User: The target is the ClpX-type ZB domain-containing protein from Bradyrhizobium, and the binder is a 72-residue minibinder.
Target sequence: MKLPEIIRAAIQLSQANRTITFDQLNGLIETEKLEPEDIESLFAALRDAGINIVEAMNASPEVACSFCGKREPEILQLIAGAGGFICNECVQLCVGIIATQNPDWLDQHRQFLTTLPLEPKS
Starting binder: NSIFERFIEFFEEAAELAEKFDEDASELVEEFKEIFERFYDEASSEEEIEFVFFLMMRQIRRLLREVLEENQ

Structure prediction before any mutation:
Amino acid sequence: MKLPEIIRAAIQLSQANRTITFDQLNGLIETEKLEPEDIESLFAALRDAGINIVEAMNASPEVACSFCGKREPEILQLIAGAGGFICNECVQLCVGIIATQNPDWLDQHRQFLTTLPLEPKS
Amino acid sequence: NSIFERFIEFFEEAAELAEKFDEDASELVEEFKEIFERFYDEASSEEEIEFVFFLMMRQIRRLLREVLEENQ
Repeated sequence: MKLPEIIRAAIQLSQANRTITFDQLNGLIETEKLEPEDIESLFAALRDAGINIVEAMNASPEVACSFCGKREPEILQLIAGAGGFICNECVQLCVGIIATQNPDWLDQHRQFLTTLPLEPKS
Repeated sequence: NSIFERFIEFFEEAAELAEKFDEDASELVEEFKEIFERFYDEASSEEEIEFVFFLMMRQIRRLLREVLEENQ
């Protein structure tokens, strides 16, 4: 979906009360590749239209990754924390960042994995 | 330090990771950071800031996955 179509859809979703929830907006964009300028343009257009982005009231939605917004079955696993959830794909990104910044940590992490009592398939 | 500084650290660390694969990818992460900084100054709530950061992290993860696939 192209950015003008996304903006039009967001405006239409907000018609009743000039608000759109984070879940509604995420539903329009979660599968889209957005460049930095697209994100800036999207929020500028919403602001120009007087649209407020709010939390869903009393919603009990399916749990989702607090980092990227994906839900099962789009991802393999969610891990719960005190303030939210993280998915296996975001864990991998975090490992990449930490390992790049901390070579000694990477060595420790590799050693940790070899000690895990994992069940081999063959 | 502040929550803002931690968000900025994420972008800087992600840019360093991206640079290992592709200079253009690293530059794109720096563009996300610059736009996030402007948005942080203009945002009306912490929820908006967190949502924008969430979107940018999703895009950065997608970018890095694409660059990894190209290097194979």
The structures and the changes in binding discussed here all come from computation; none of them has been measured. The opening round is a substitution in the binder's first helix, leucine 17 to lysine. How does it fare?

Expert: It scores level with the starting design, so Leu17 stays. In the starting model, Leu17 packs against the target's Gly96 and Ile97. The lysine variant has no reliably modelled pose, so its contacts can't explain the result. Lysine trades a greasy side chain for a charged one, yet no predicted penalty shows.

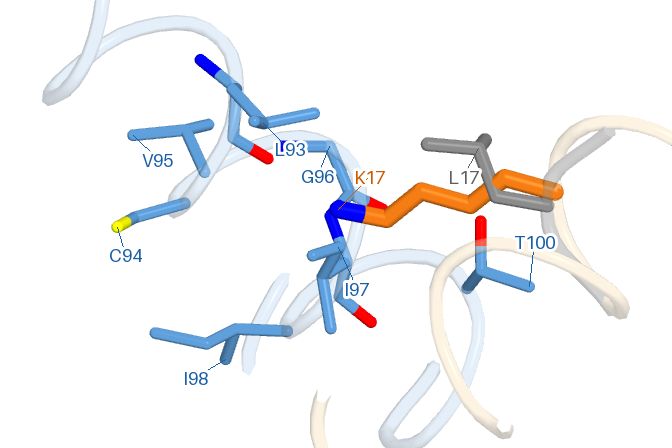
Leucine 17 to lysine, with the old side chain in gray, the new one in orange and target residues in blue, including Gly96, Ile97 and Thr100; the variant is laid onto the earlier design's pose. The close-ups each come from a single predicted structure, whose polar contacts are dashed; a bond that most other predictions lack is treated as absent in the text.

User: Next is arginine 61 to lysine, in the third helix. What does Arg61 do, and does lysine replace it?

Expert: The lysine version scores level with the best design so far, and Arg61 is kept. Arg61 forms a salt bridge with the target's Glu89 and packs on Cys68, Glu89, Cys90 and Leu93, although the target's Lys70, a like charge, is close by. Lys61 keeps all of this in the model. The likely reason for the tie is that both side chains are long and positively charged.

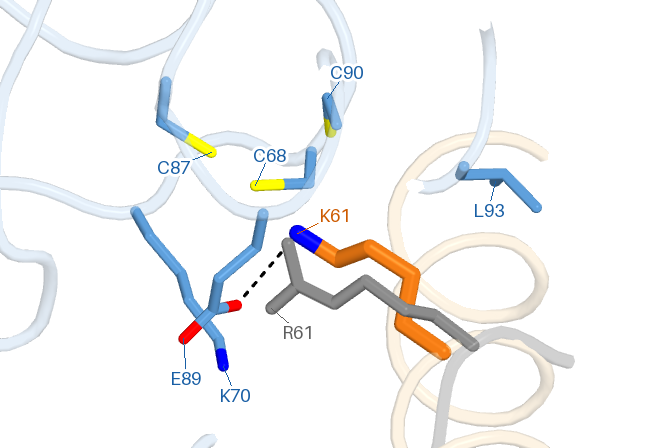
Arginine 61 to lysine, beside the target's Cys68, Lys70, Glu89, Cys90 and Leu93.

User: The following round makes two substitutions in helix 3: glutamate 47 to proline and phenylalanine 54 to tyrosine. What happens?

Expert: Together they score level with the best design so far, and neither is adopted. Pro47 still packs on the target's Phe22 and also reaches Glu55. Phe54 packs on Asn26, Ser66, Cys68 and Gly69; Tyr54 gives up Asn26 and Gly69, but touches Phe67 and hydrogen-bonds to the backbone of Ser66. Gains may offset losses, though a paired test can't say what each change does alone.

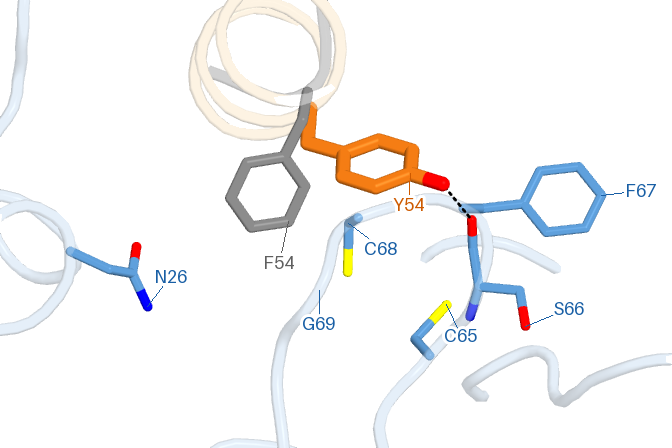
Phenylalanine 54 to tyrosine, beside the target's Asn26, Ser66, Phe67, Cys68 and Gly69.

User: Now another pair: glutamate 42 to lysine, in the loop before helix 3, and phenylalanine 51 to isoleucine, within that helix.

Expert: This pair scores below the best design so far, so both original residues remain. Phe51 packs on a greasy group of target residues, Phe22, Leu25 and Phe43, along with Asn26. Glu42 sits at the edge, with only slight contact with the target's Arg47. The variant has no dependable pose. Losing the aromatic ring at 51 could hurt, and so could placing a positive charge near Arg47; the round doesn't separate them.

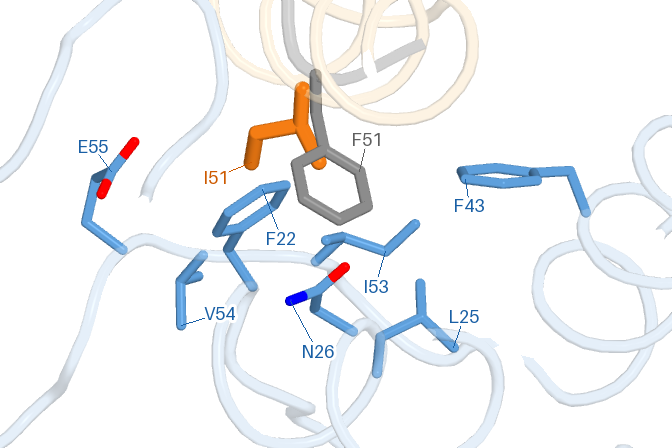
Phenylalanine 51 to isoleucine, beside the target's Phe22, Leu25, Asn26 and Phe43.

User: What about arginine 62 to lysine together with glutamate 66 to proline, near the end of helix 3?

Expert: The double variant scores level with the best design so far, and Arg62 and Glu66 stay. Arg62 hydrogen-bonds to the backbone of the target's Glu30 and Glu32 and packs on Lys33. Lys62 keeps the hydrogen bonds but loses the packing. Glu66 has a salt bridge with Lys33, which proline cannot form. The contacts alone would suggest a cost, so they don't explain the tie.

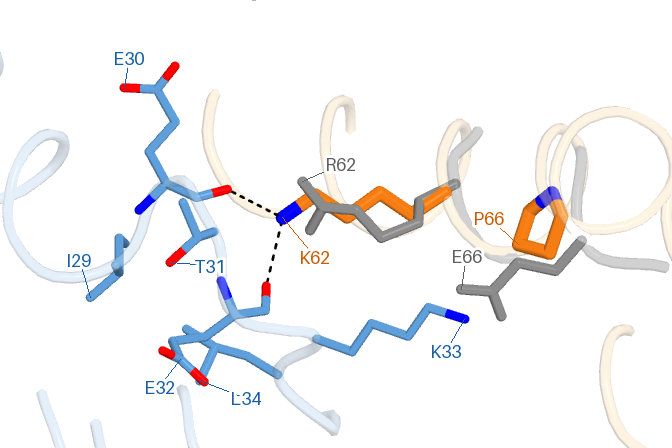
Arginine 62 to lysine and glutamate 66 to proline, beside the target's Glu30, Thr31, Glu32 and Lys33.

User: Position 54 comes up again, this time as phenylalanine 54 to asparagine, on its own.

Expert: This one scores far above the best design so far and replaces it, so Asn54 is carried forward. The ring's contacts with the target's Asn26, Ser66 and Gly69 go, while Asn54 packs on Phe67 and Cys68. Nearby, Phe51 now also reaches Ile29. The contact count doesn't account for so large a gain; a plausible inference is that a small polar side chain suits this partly polar stretch better than a large greasy ring.

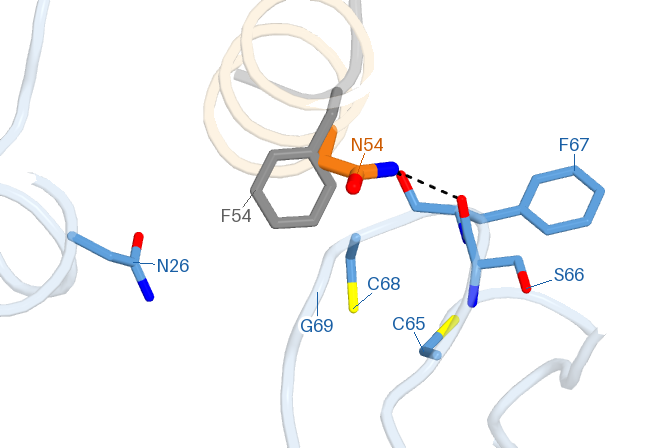
Phenylalanine 54 to asparagine, beside the target's Asn26, Ser66, Phe67, Cys68 and Gly69.

User: With Asn54 in place, the next substitution is phenylalanine 32 to tyrosine, in helix 2.

Expert: It scores below the best design so far, and Phe32 is retained. Both side chains pack on the target's Glu35, Pro36 and Ile39, and Tyr32 even adds a hydrogen bond to the backbone of Leu34. The contacts therefore don't show why it falls. Perhaps the added polar group is poorly placed against Pro36 and Ile39, but that is only an inference.

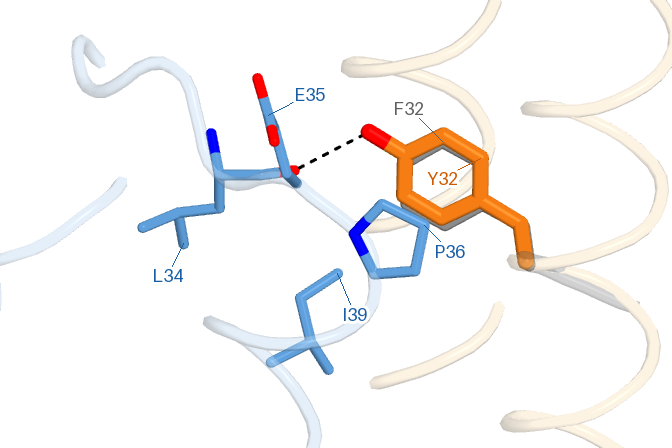
Phenylalanine 32 to tyrosine, beside the target's Leu34, Glu35, Pro36 and Ile39.

User: Then phenylalanine 10 to leucine, near the start of helix 1. Both are hydrophobic, so does the ring matter?

Expert: The predictions suggest it does: leucine scores below the best design so far, and Phe10 stays. Phe10 packs on the target's Leu93 and Ile97. Leu10 loses both and makes only faint contact with Phe67. The smaller side chain probably fills less of this greasy patch, and neighboring contacts from Glu13 and Leu17 are lost too.

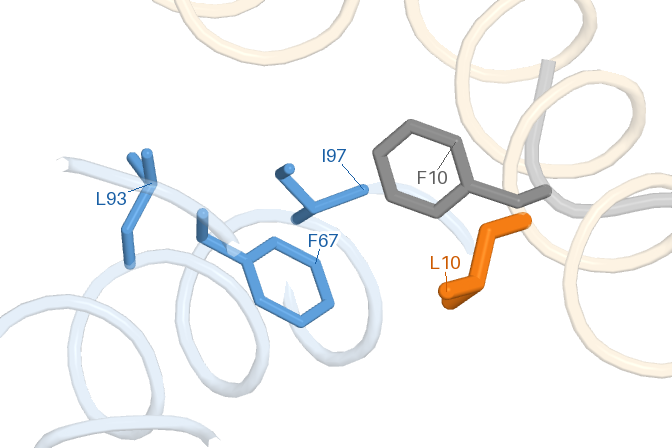
Phenylalanine 10 to leucine, beside the target's Phe67, Leu93 and Ile97.

User: What if a ring is added instead, with methionine 57 to phenylalanine in helix 3?

Expert: That scores below the best design so far, so Met57 remains. Met57 packs on the target's Phe67, Cys68 and Leu93. Phe57 keeps Phe67 and Leu93 but swaps Cys68 for Cys90, and the binder's Arg58 also loses its packing on Cys68. A rigid ring may fit less well here than flexible methionine, though the change in contacts is modest.

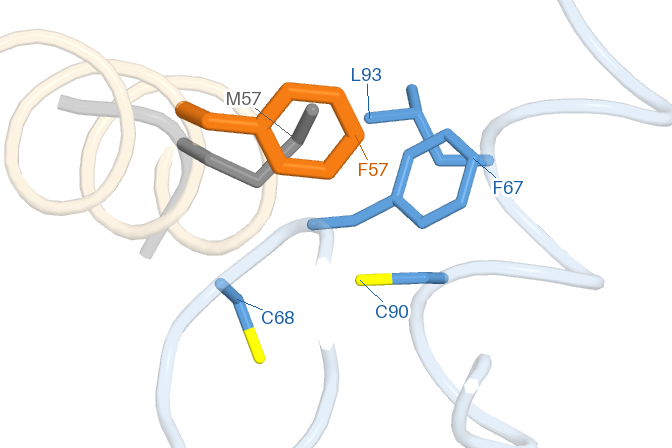
Methionine 57 to phenylalanine, beside the target's Phe67, Cys68, Cys90 and Leu93.

User: Back to position 61, now as arginine 61 to tyrosine.

Expert: Tyrosine scores far below the best design so far, and Arg61 holds its place. Arg61 packs on the target's Cys68 and Glu89 and forms a salt bridge with Glu89. No trustworthy pose emerges for Tyr61, but it carries no positive charge to pair with Glu89. That fits the earlier lysine result, where the charge was kept and the score held.

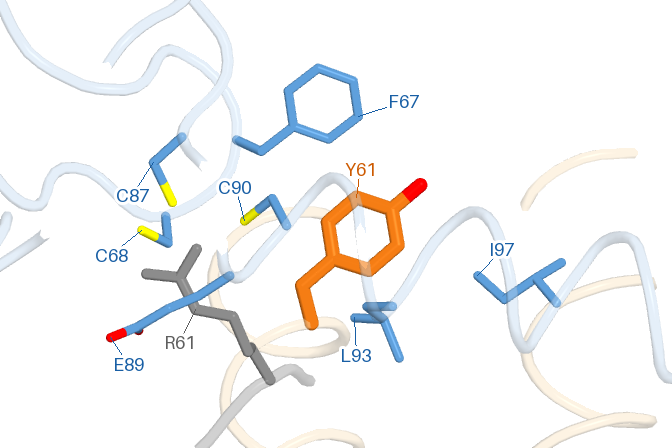
Arginine 61 to tyrosine, beside the target's Cys68, Glu89, Cys90 and Leu93.

User: The next round combines leucine 17 to tyrosine in helix 1 with asparagine 54 to glutamine in helix 3.

Expert: The pair scores above the best design so far, and both substitutions are carried forward. Leu17 touches the target's Gly96 and Ile97; Tyr17 adds Leu93 and Thr100. Gln54 keeps the packing on Phe67 and Cys68 and adds a hydrogen bond to the backbone of Ser66. Either change could plausibly help, but this round can't divide the credit.

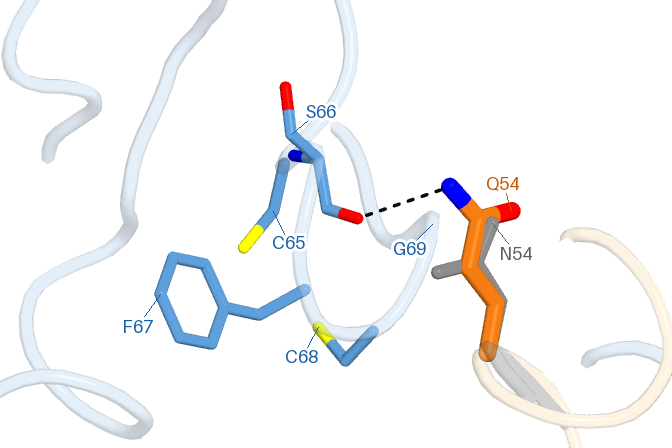
Asparagine 54 to glutamine, beside the target's Ser66, Phe67 and Cys68.

User: Now serine 44 to tyrosine, in the loop between helices 2 and 3.

Expert: It scores above the best design so far, so Tyr44 joins Tyr17 and Gln54. Ser44 has no steady contact with the target, whereas Tyr44 packs on Phe43 and Arg47. The binder's Phe39 also gains Ile39 and Glu40, and Glu42 makes a hydrogen bond to Arg47 through its own backbone. The likely reason is that a large aromatic side chain covers target surface that serine leaves open.

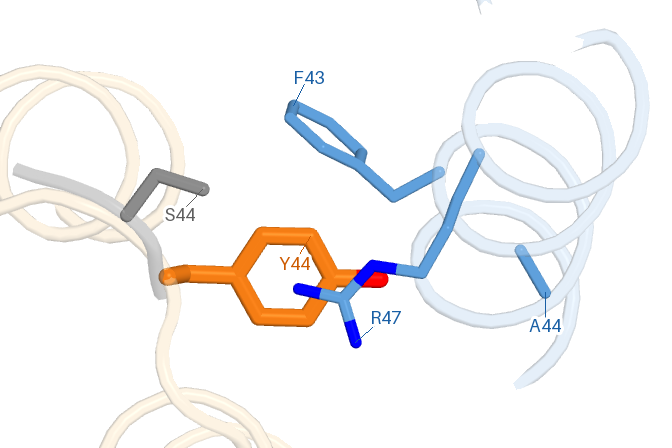
Serine 44 to tyrosine, beside the target's Phe43, Ala44 and Arg47.

User: Position 17 is revisited alone: tyrosine 17 back to leucine.

Expert: The reversal scores level with the best design so far, which keeps Tyr17. Leu17 still packs on the target's Gly96 and Ile97 but loses Leu93. Apparently that extra contact is worth little here, so tyrosine's role in the earlier paired gain remains unproven.

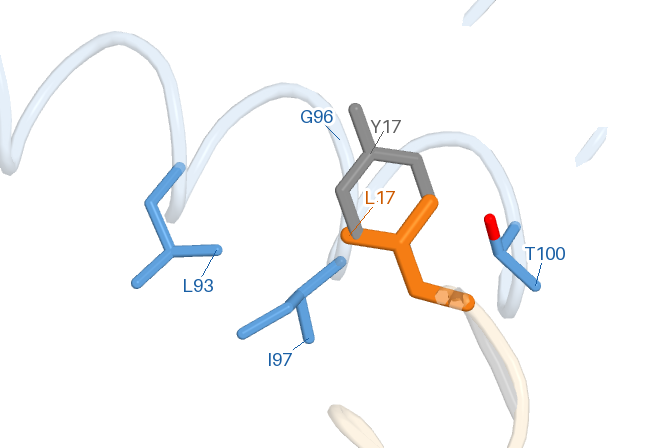
Tyrosine 17 to leucine, beside the target's Leu93, Gly96, Ile97 and Thr100.

User: And glutamine 59 to threonine, in helix 3?

Expert: Threonine scores below the best design so far, and Gln59 stays. The glutamine side chain hydrogen-bonds to the backbone of the target's Glu32 and Leu34 and packs on Leu34. Thr59 loses those hydrogen bonds and has only marginal contact with Leu34, probably because it is too short.

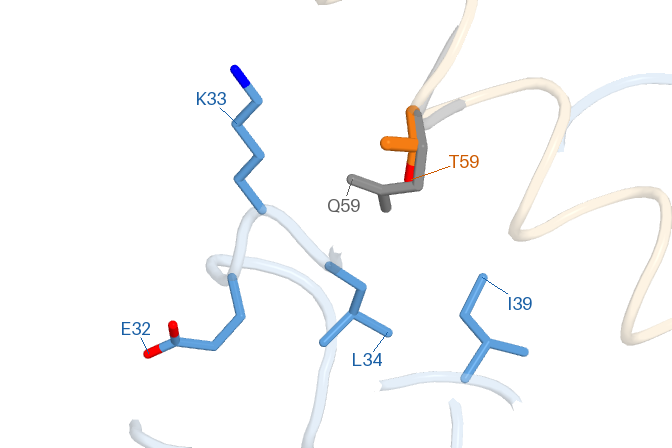
Glutamine 59 to threonine, beside the target's Glu32, Lys33 and Leu34.

User: Next, glutamate 13 to aspartate in helix 1, which shortens the side chain but keeps its charge.

Expert: That scores level with the best design so far, and Glu13 is kept. Either residue packs on the target's Ile97 and Gln101, so the preserved contacts match the unchanged prediction.

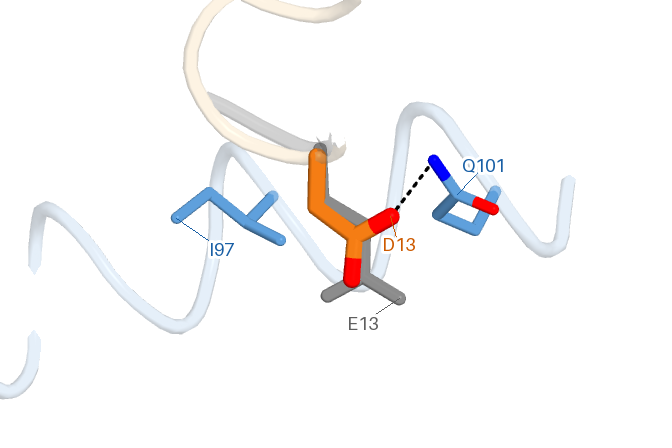
Glutamate 13 to aspartate, beside the target's Ile97 and Gln101.

User: What does glutamine 54 back to asparagine do, tested alone?

Expert: It scores level with the best design so far, so Gln54 remains. Asn54 keeps the packing on the target's Phe67 and Cys68 but loses the hydrogen bond to the backbone of Ser66. That bond seems to add little by itself, and both polar side chains appear to suit the site.

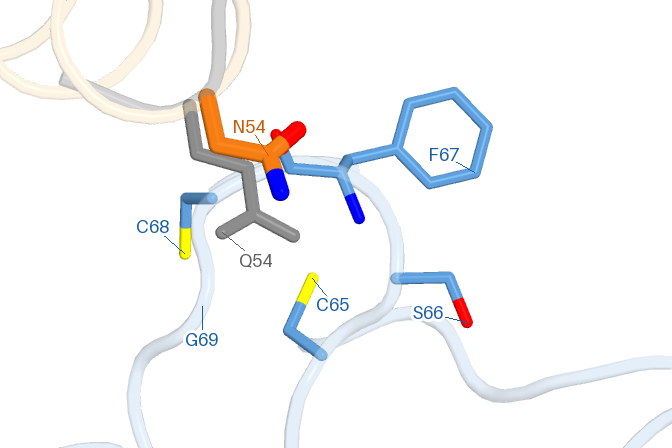
Glutamine 54 to asparagine, beside the target's Ser66, Phe67 and Cys68.

User: Which design stands as the overall best?

Expert: It is the one carrying tyrosine at 17, tyrosine at 44 and glutamine at 54, and it scores far above the starting design.
Final binder: NSIFERFIEFFEEAAEYAEKFDEDASELVEEFKEIFERFYDEAYSEEEIEFVFQLMMRQIRRLLREVLEENQ

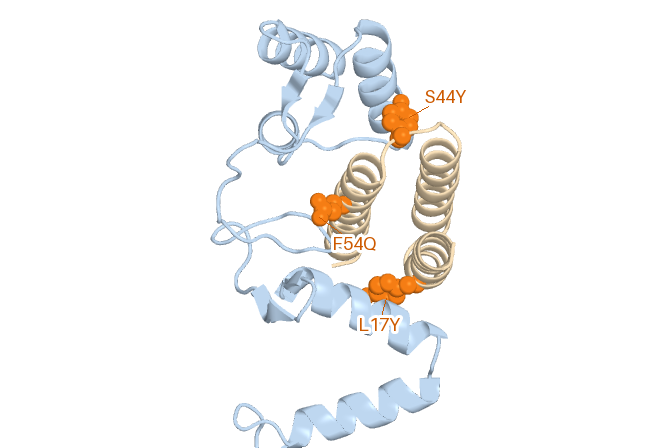
The whole modelled complex, with the target in pale blue, the binder in pale orange and the side chains that differ from the start as orange spheres.

User: So what does this target want from a binder?

Expert: The predictions favor greasy side chains over its hydrophobic patches. Phe10 covers Leu93 and Ile97, and leucine there does worse. Phe32 sits against Pro36 and Ile39, where tyrosine does worse. Met57 meets Phe67 and Cys68, and phenylalanine is no improvement. Phe51 fills the area around Phe22, Leu25 and Phe43; isoleucine is best avoided there, with some doubt because it was tested alongside a change at 42.

Position 61 needs a long positive side chain facing Glu89: arginine and lysine score alike, while tyrosine falls far behind. Position 59 favors glutamine, which reaches the backbone of Glu32 and Leu34; threonine does not. At 54, asparagine or glutamine is favored over phenylalanine beside Ser66, Phe67 and Cys68. At 44, tyrosine is favored over serine, since it reaches Phe43 and Arg47.

Other positions look tolerant. Tyrosine and leucine score alike at 17, as do glutamate and aspartate at 13. The broad advice is to match greasy with greasy, keep the positive charge opposite Glu89, and avoid assuming that an extra contact or hydrogen bond will raise the predicted score.